# A minibinder against a YtkA-like domain

The target was a YtkA-like domain-containing protein from a Planctomycetota bacterium.

Target sequence: MRHSTRILSACLVLNCLWLGACSDKEQDPQGQSPAGQTPTDKAQRSPTLKANANAQGFQLELITSPHPIPLNKDFSLRFRLLDASGQPLDDSLEHITLDADMPEHGHGMKVAPVLSQDKGWIEATPLLFHMPGIWEIYVDHTQGHVTERAQLSFRVF

Starting binder sequence: MIDLEAIDFEALSDETFYMVSYLFSRRWRALMGQPGAEGFADYDYDNSELAELYGEAFESLDKDSFQRLYLRYFAYKQVFRRRAAAEAAAQ

Modelled complex:
């Protein structure tokens, strides 16, 4: 009666397939630390990092080249600002600023990078993080006198 | 109290500009709701009367005044960086 009908709906069979998917997550990153990972494959694909602006006016997508950010060597950024529909903001570079600081020290980059646009992306080069520790990257969008910031934190070794 | 809206960034010594930069970052986090205030714990202001005067001035800024001042500050910061880099390269 109640037993056969609900069990024959086979929710348990789908649960077994679900447990198989959970087994795929047993590939723990700990077992894939420096030796178990293929660093060349993962290092060739820098991740797209994401942050929301502080008043939700845009979403930041940002890629570092190389990844991770090296200590005291030039690197570049590629980033874009997305509106609520997920489309790149169509705005001038004069309204967008890129900066970085070390919050523990109160100062940051010695040289400002040069920004250029490429098909909805902004390229910034060169950046130099000359000290180890926590660095924050800031992307500001200004409309009139109102500035909104998205930020990402990085540890540099 | 220092009138930050009348500040002449080019007249500041390098040491004063570094202090002002720190206070801009601190005030930004307080007004704009950004995290990471703990990072300023290692900066020592307690031995400077000038830092107290600037600190009081920054704490008195409302959000709109701060944002207008920040645009001037950021424009000057880029000039300051280029000058500092040129001086370092000449050493």
């Amino acid at each position: 009666m109640r037993h056969s009908t609900r069990i024959l709906s086979a929710c348990l069979v789908l649960n077994c397939l679900w447990l198989g998917a959970c087994s795929d997550k047993e590939q723990d990153p700990q077992g894939q630390s420096p030796a178990g990972q293929t660093p060349t494959d993962k290092a060739q694909r820098s991740p797209t990092l994401k942050a929301n602006a502080n008043a939700q006016g845009f979403q930041l997508e940002l890629i570092t080249s190389p990844h991770p950010i090296p200590l005291n060597k030039d690197f570049s950024l590629r980033f874009r600002l997305l509106d609520a529909s997920g489309q790149p903001l169509d705005d001038s570079l004069e309204h967008i600023t890129l900066d970085a600081d070390m919050p523990e020290h109160g100062h940051g980059m010695k040289v400002a990078p040069v920004l250029s646009q490429d098909k909805g992306w902004i390229e910034a080069t060169p950046l130099l993080f000359h000290m180890p520790g926590i660095w924050e990257i800031y992307v500001d969008h200004t409309q009139g006198h109102v500035t909104e910031r998205a930020q990402l934190s990085f540890r540099v070794f | 109290m220092i009138d930050l809206e009348a500040i002449d960034f080019e007249a500041l010594s390098d040491e004063t500009f570094y202090m002002v930069s720190y206070l801009f970052s601190r005030r930004w986090r307080a007004l704009m709701g950004q995290p990471g205030a703990e990072g300023f714990a290692d900066y020592d202001y307690d031995n400077s009367e000038l830092a107290e005067l600037y600190g009081e001035a920054f704490e008195s800024l409302d959000k709109d005044s701060f944002q207008r001042l920040y645009l001037r500050y950021f424009a000057y910061k880029q000039v300051f960086r280029r000058r500092a880099a040129a001086e370092a390269a000449a050493q």

All structures and outcomes here were predicted by computation, and none was checked by experiment.

## Helix 3 and a binder loop

The first candidate swapped the binder's Leu71 to Pro and was less likely to bind, by the model, than the starting design. Leu71, in helix 3, had packed against the target's Thr142, whereas the variant could not be placed with confidence. Leucine's fit probably mattered, and proline also tends to disrupt helices. The starting design remained the parent sequence.

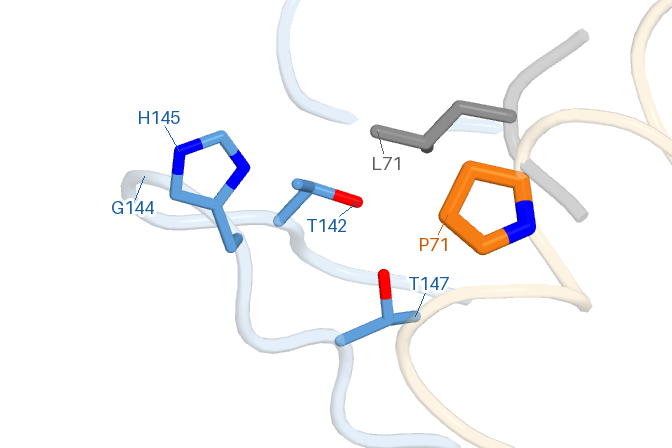
Leu71 to Pro near Thr142 and His145, with the old side chain gray, the new one orange and target residues blue. Each close-up shows one of several predicted models, with close polar atoms joined by dashes; the text counts only contacts that most of the models share.

Swapping Asp64 to Gly, Lys77 to Ile, Arg81 to Gln and Ala85 to Ile together gave an inferior score and an uncertain pose. In the parent, Lys77 formed salt bridges with the target's Asp99 and Asp101, and Arg81 with Asp99. Ala85 rested on target Val111, and Asp64 grazed target His145. Losing two positive charges opposite acidic residues plausibly hurt, though no swap was isolated.

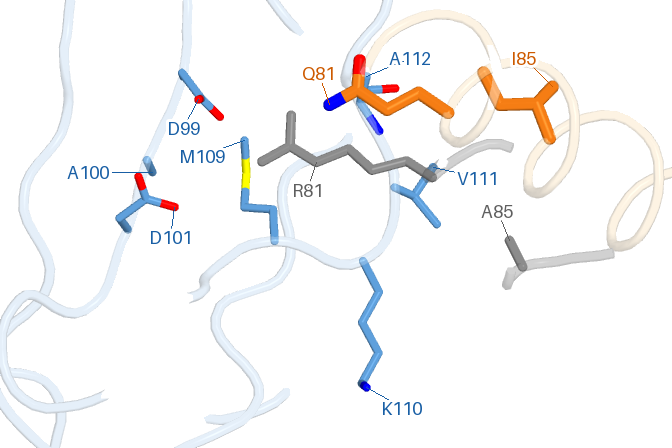
Arg81 to Gln and Ala85 to Ile, laid onto the parent's pose near target Asp99 and Val111.

Tyr43 to Ala, in a binder loop, was superior by the score and became the parent sequence. The tyrosine had only brushed the target's His105, and alanine made no lasting contact, so the contacts did not explain the gain.

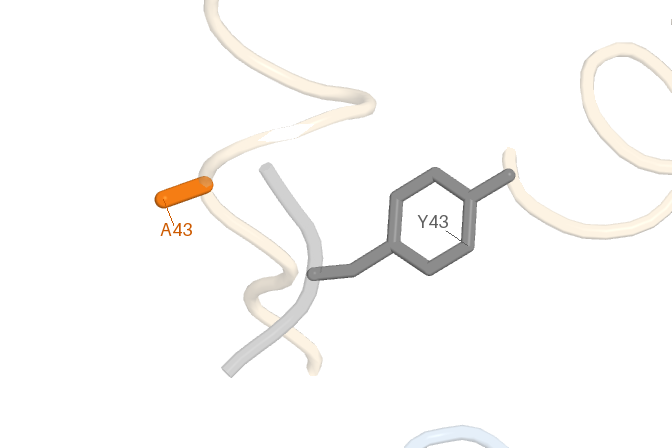
Tyr43 to Ala, with the old binder laid onto the new pose and no target residue close enough to draw.

With Arg81 to Met, the model judged binding less likely and found no reliable pose. Besides pairing with the target's Asp99, the arginine had hydrogen-bonded to the Met109 backbone and packed on Val111 and Ala112. Methionine offered a long chain without the charge or hydrogen-bond donors, suggesting that packing alone was insufficient.

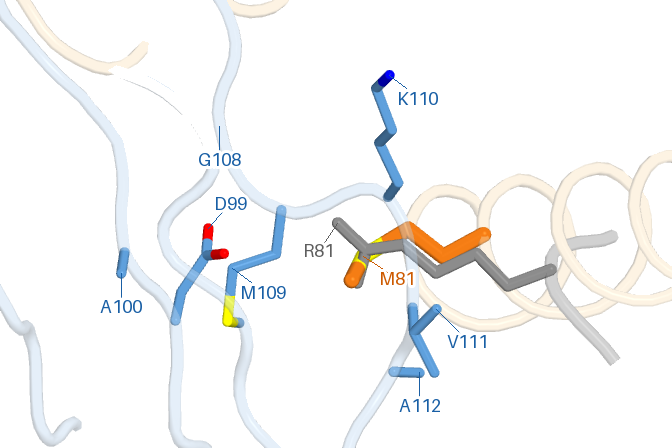
Arg81 to Met beside target Asp99, Met109, Val111 and Ala112.

Phe74 to Tyr also proved inferior by the score. The helix 3 phenylalanine had lain against the target's Thr97 and Asp99, but the tyrosine variant's placement was doubtful. The added hydroxyl may have crowded this patch or been buried without a partner.

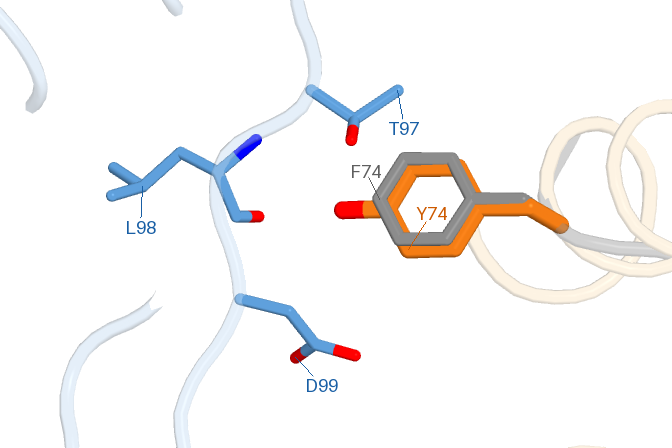
Phe74 to Tyr, laid onto the parent's pose near target Thr97 and Asp99.

## Helices 1 and 3 against the target's strands

Arg29 to Trp, in helix 1, left the binder far less likely to bind, by the model, with no dependable pose. Arg29 had formed salt bridges with the target's Asp101 and Glu136 and a hydrogen bond with Tyr138. A bulky, neutral ring could not supply the positive charge that this acidic patch appeared to need.

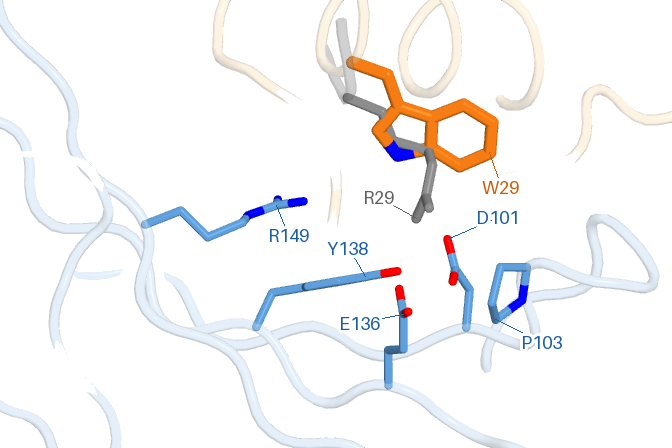
Arg29 to Trp, laid onto the parent's pose near target Asp101, Glu136 and Tyr138.

The candidate carrying Leu71 to Met was inferior by the score and could not be docked confidently. In this parent, Leu71 made only slight contact with the target's Thr142, which hardly accounted for the loss. Leucine's branched shape may have suited the position better than a flexible chain.

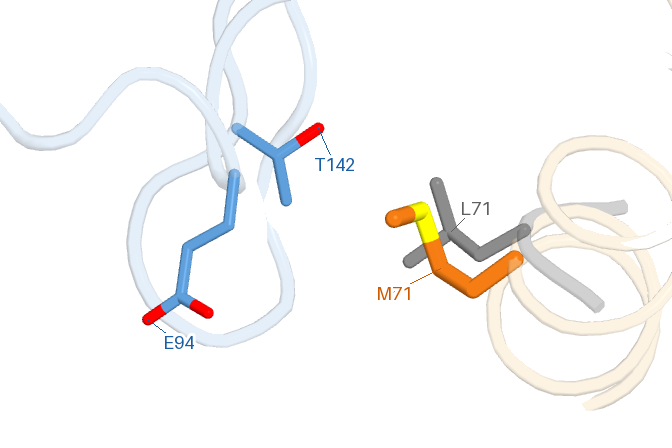
Leu71 to Met, laid onto the parent's pose near target Glu94 and Thr142.

For Trp28 to Asn, the score was far inferior and the pose unresolved. The helix 1 tryptophan had hydrogen-bonded to the target's Asp140 while packing on Thr147. Asparagine can also donate a hydrogen bond, but probably lacked the reach and broad surface to do both jobs.

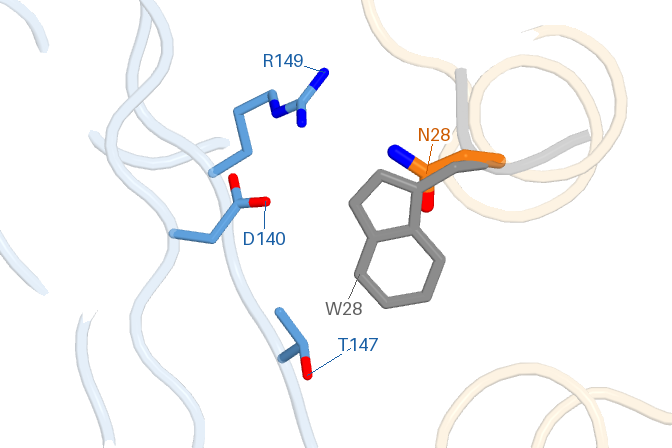
Trp28 to Asn, laid onto the parent's pose near target Asp140, Thr147 and Arg149.

Arg81 to Glu made binding less likely, by the model, and no trustworthy pose emerged. Like methionine, glutamate could reproduce neither the salt bridge to the target's Asp99 nor the hydrogen bond to the Met109 backbone. Its negative charge may also have repelled Asp99.

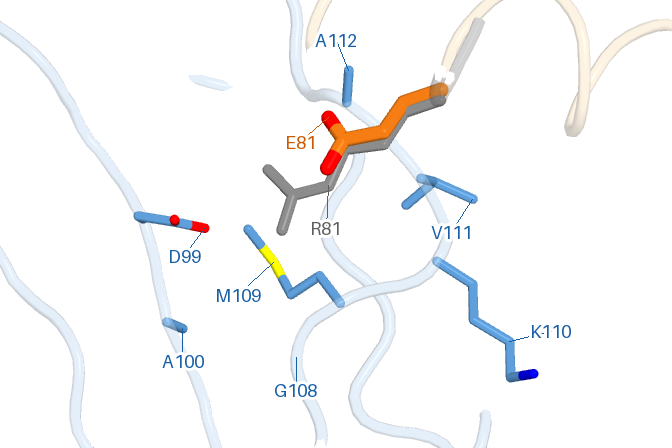
Arg81 to Glu, laid onto the parent's pose near target Asp99 and Met109.

A candidate combining Trp28 to His, Arg29 to Glu, Gln34 to Asn and Arg81 to Trp was far inferior by the score, its placement uncertain. It gave up the tryptophan and both arginines described above, and shortened loop residue Gln34, which had packed on the target's Arg149 and hydrogen-bonded to Gln151. Glu29 would presumably have faced like charges, but the blame could not be apportioned.

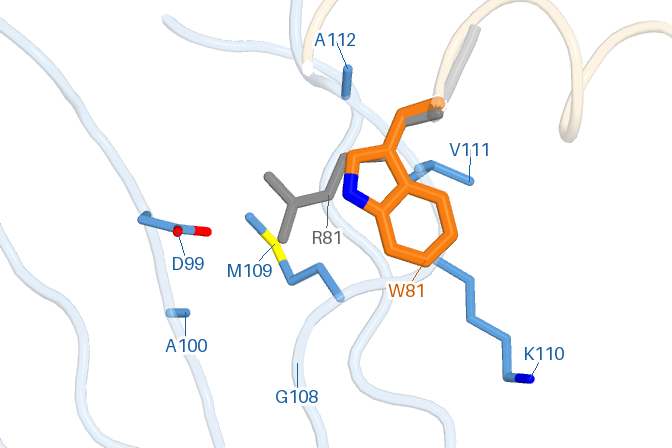
Arg81 to Trp, laid onto the parent's pose near target Asp99, Met109 and Val111.

Together, Phe40 to Val, Tyr70 to Leu, Lys77 to Met and Arg81 to Trp were much less likely to bind, by the model, and yielded no convincing pose. Phe40 had packed on the target's Pro103 and Gly106, and Tyr70 had skimmed Arg149. Both binder salt bridges to Asp99, from Lys77 and Arg81, were forfeited, a plausible but unisolated cause.

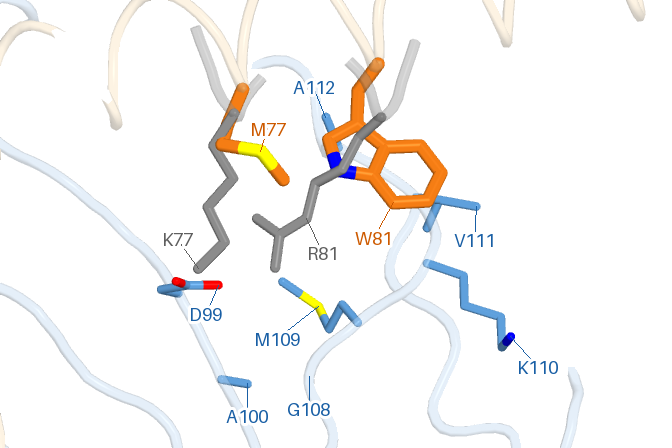
Arg81 to Trp and Lys77 to Met, laid onto the parent's pose near target Asp99 and Met109.

Met32 to Asp, Leu71 to Phe, Lys77 to Glu and Arg81 to Ile jointly gave a far inferior score and no clear pose. Met32 had packed on the target's Glu148 and Arg149, with a backbone hydrogen bond to Asn54, while Leu71 lightly met Thr142. Again the binder lost both positive partners of target Asp99, this time gaining an acid there, although any of the swaps could have contributed.

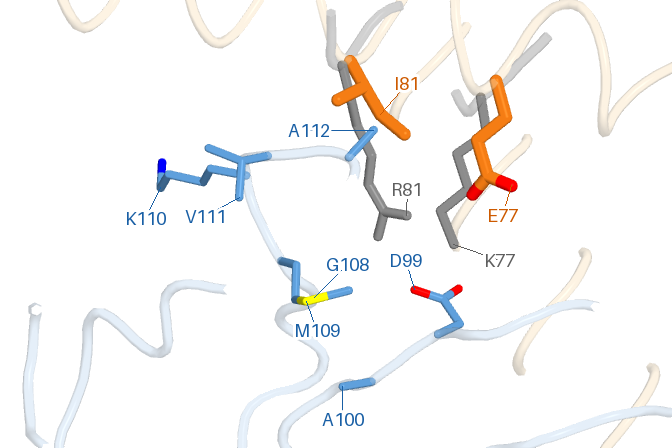
Arg81 to Ile and Lys77 to Glu, laid onto the parent's pose near target Asp99 and Met109.

## Helix 1, the following loop and helix 2

Met32 to Leu, on its own, was far more likely to bind, by the model, and joined Ala43 in the parent sequence. Leucine packed on the target's Asn54, Arg149 and Gln151, without the earlier backbone hydrogen bond or Glu148 contact. The pose shifted: binder Gln67 gained packing on target Val146 and Thr147, and binder Tyr70 a hydrogen bond to target Asp140, while binder Gln34 lost its packing on Arg149 and Gln151. The compact, branched side chain may have let both helices seat better.

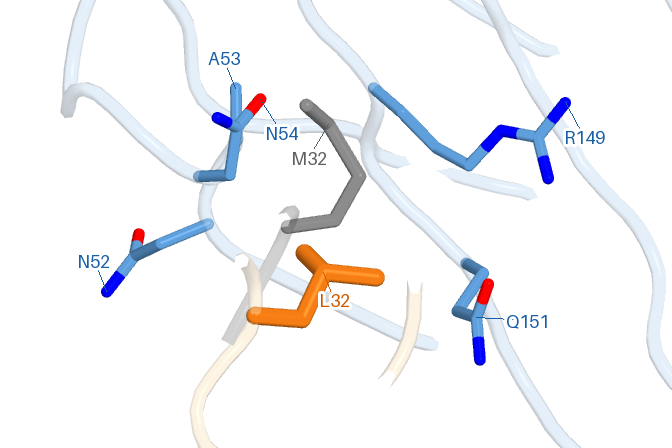
Met32 to Leu near target Asn54, Arg149 and Gln151, with the old binder laid onto the new pose.

Tyr18 to Trp left the score essentially unchanged and was not kept. The helix 1 tyrosine had packed on the target's His107, and in a shifted pose tryptophan reached Gly106 as well. Either aromatic ring seemed adequate against this loop.

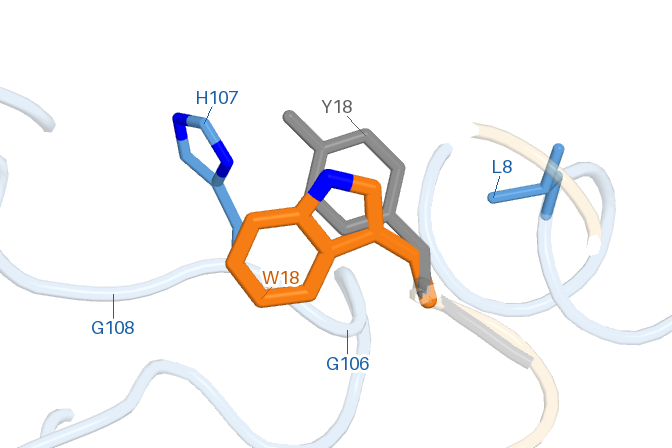
Tyr18 to Trp near target Gly106 and His107, with the old binder laid onto the new pose.

The loop swaps Gln34 to Leu, Ala37 to Val, Gly39 to Pro and Phe40 to Ala were together superior by the score, and all entered the parent sequence. As the pose moved, Leu34 packed on the target's Gln151 in place of a hydrogen bond. Val37 packed on target Pro103 and Glu104, where alanine had only grazed Pro103, and Pro39 newly brushed Glu104. Ala40 replaced phenylalanine's faint contacts with packing and a backbone-to-backbone hydrogen bond to Glu104. The loop may have settled closer, but no single swap could be credited.

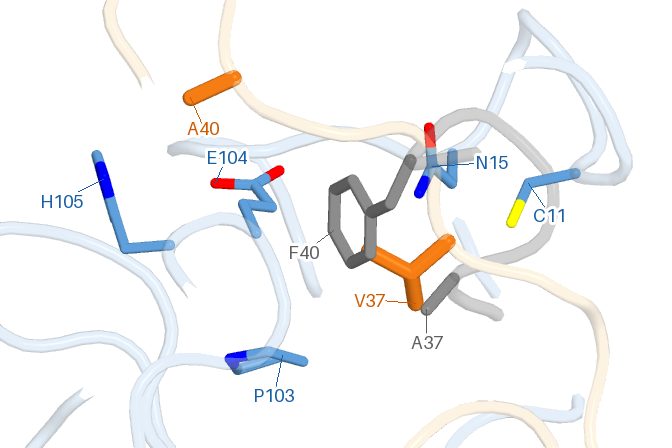
Phe40 to Ala and Ala37 to Val near target Pro103 and Glu104, with the old binder laid onto the new pose.

Swapping the binder's Glu52 to Ala, in helix 2, left it about as likely to bind, by the model, and the parent was retained. The pose shifted and a salt bridge to the target's Arg6 vanished with nothing in its place, so that pairing apparently contributed little.

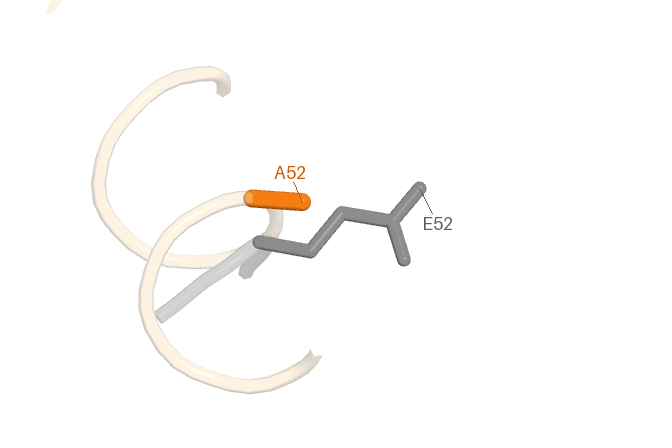
Glu52 to Ala, with the old binder laid onto the new pose and no target residue close enough to draw.

## The interface as a whole

The best design carried Leu32, Leu34, Val37, Pro39, Ala40 and Ala43. It was far superior to the start by the score, with a confidently predicted interface.

Final binder sequence: MIDLEAIDFEALSDETFYMVSYLFSRRWRALLGLPGVEPAADADYDNSELAELYGEAFESLDKDSFQRLYLRYFAYKQVFRRRAAAEAAAQ

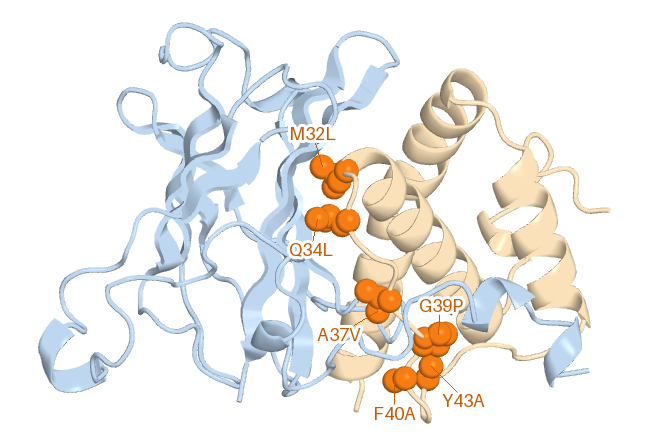
The final complex, with the target pale blue, the binder pale orange and side chains differing from the start as orange spheres.

The predictions favored positive binder side chains opposite the target's acidic strand residues: Arg29 at Glu136, Arg81 at Asp99 and the Met109 backbone, and probably Lys77 at Asp99 and Asp101, though it was never swapped alone. Binder packing was best served by a large ring at Trp28, a plain phenyl at Phe74 and leucines at 32 and 71. Gln67 and Tyr70 added hydrogen bonds to target Thr147 and Asp140.

The model also preferred alanine at binder position 43 and, as a set, the nonpolar loop residues at 34, 37, 39 and 40, facing target Gln151, Pro103 and Glu104. It was indifferent to a larger ring at 18 or alanine at 52. The swaps it disfavored were those that neutralized or reversed the positive charges at 29 and 81, shrank Trp28, added a hydroxyl to Phe74 or replaced Leu71.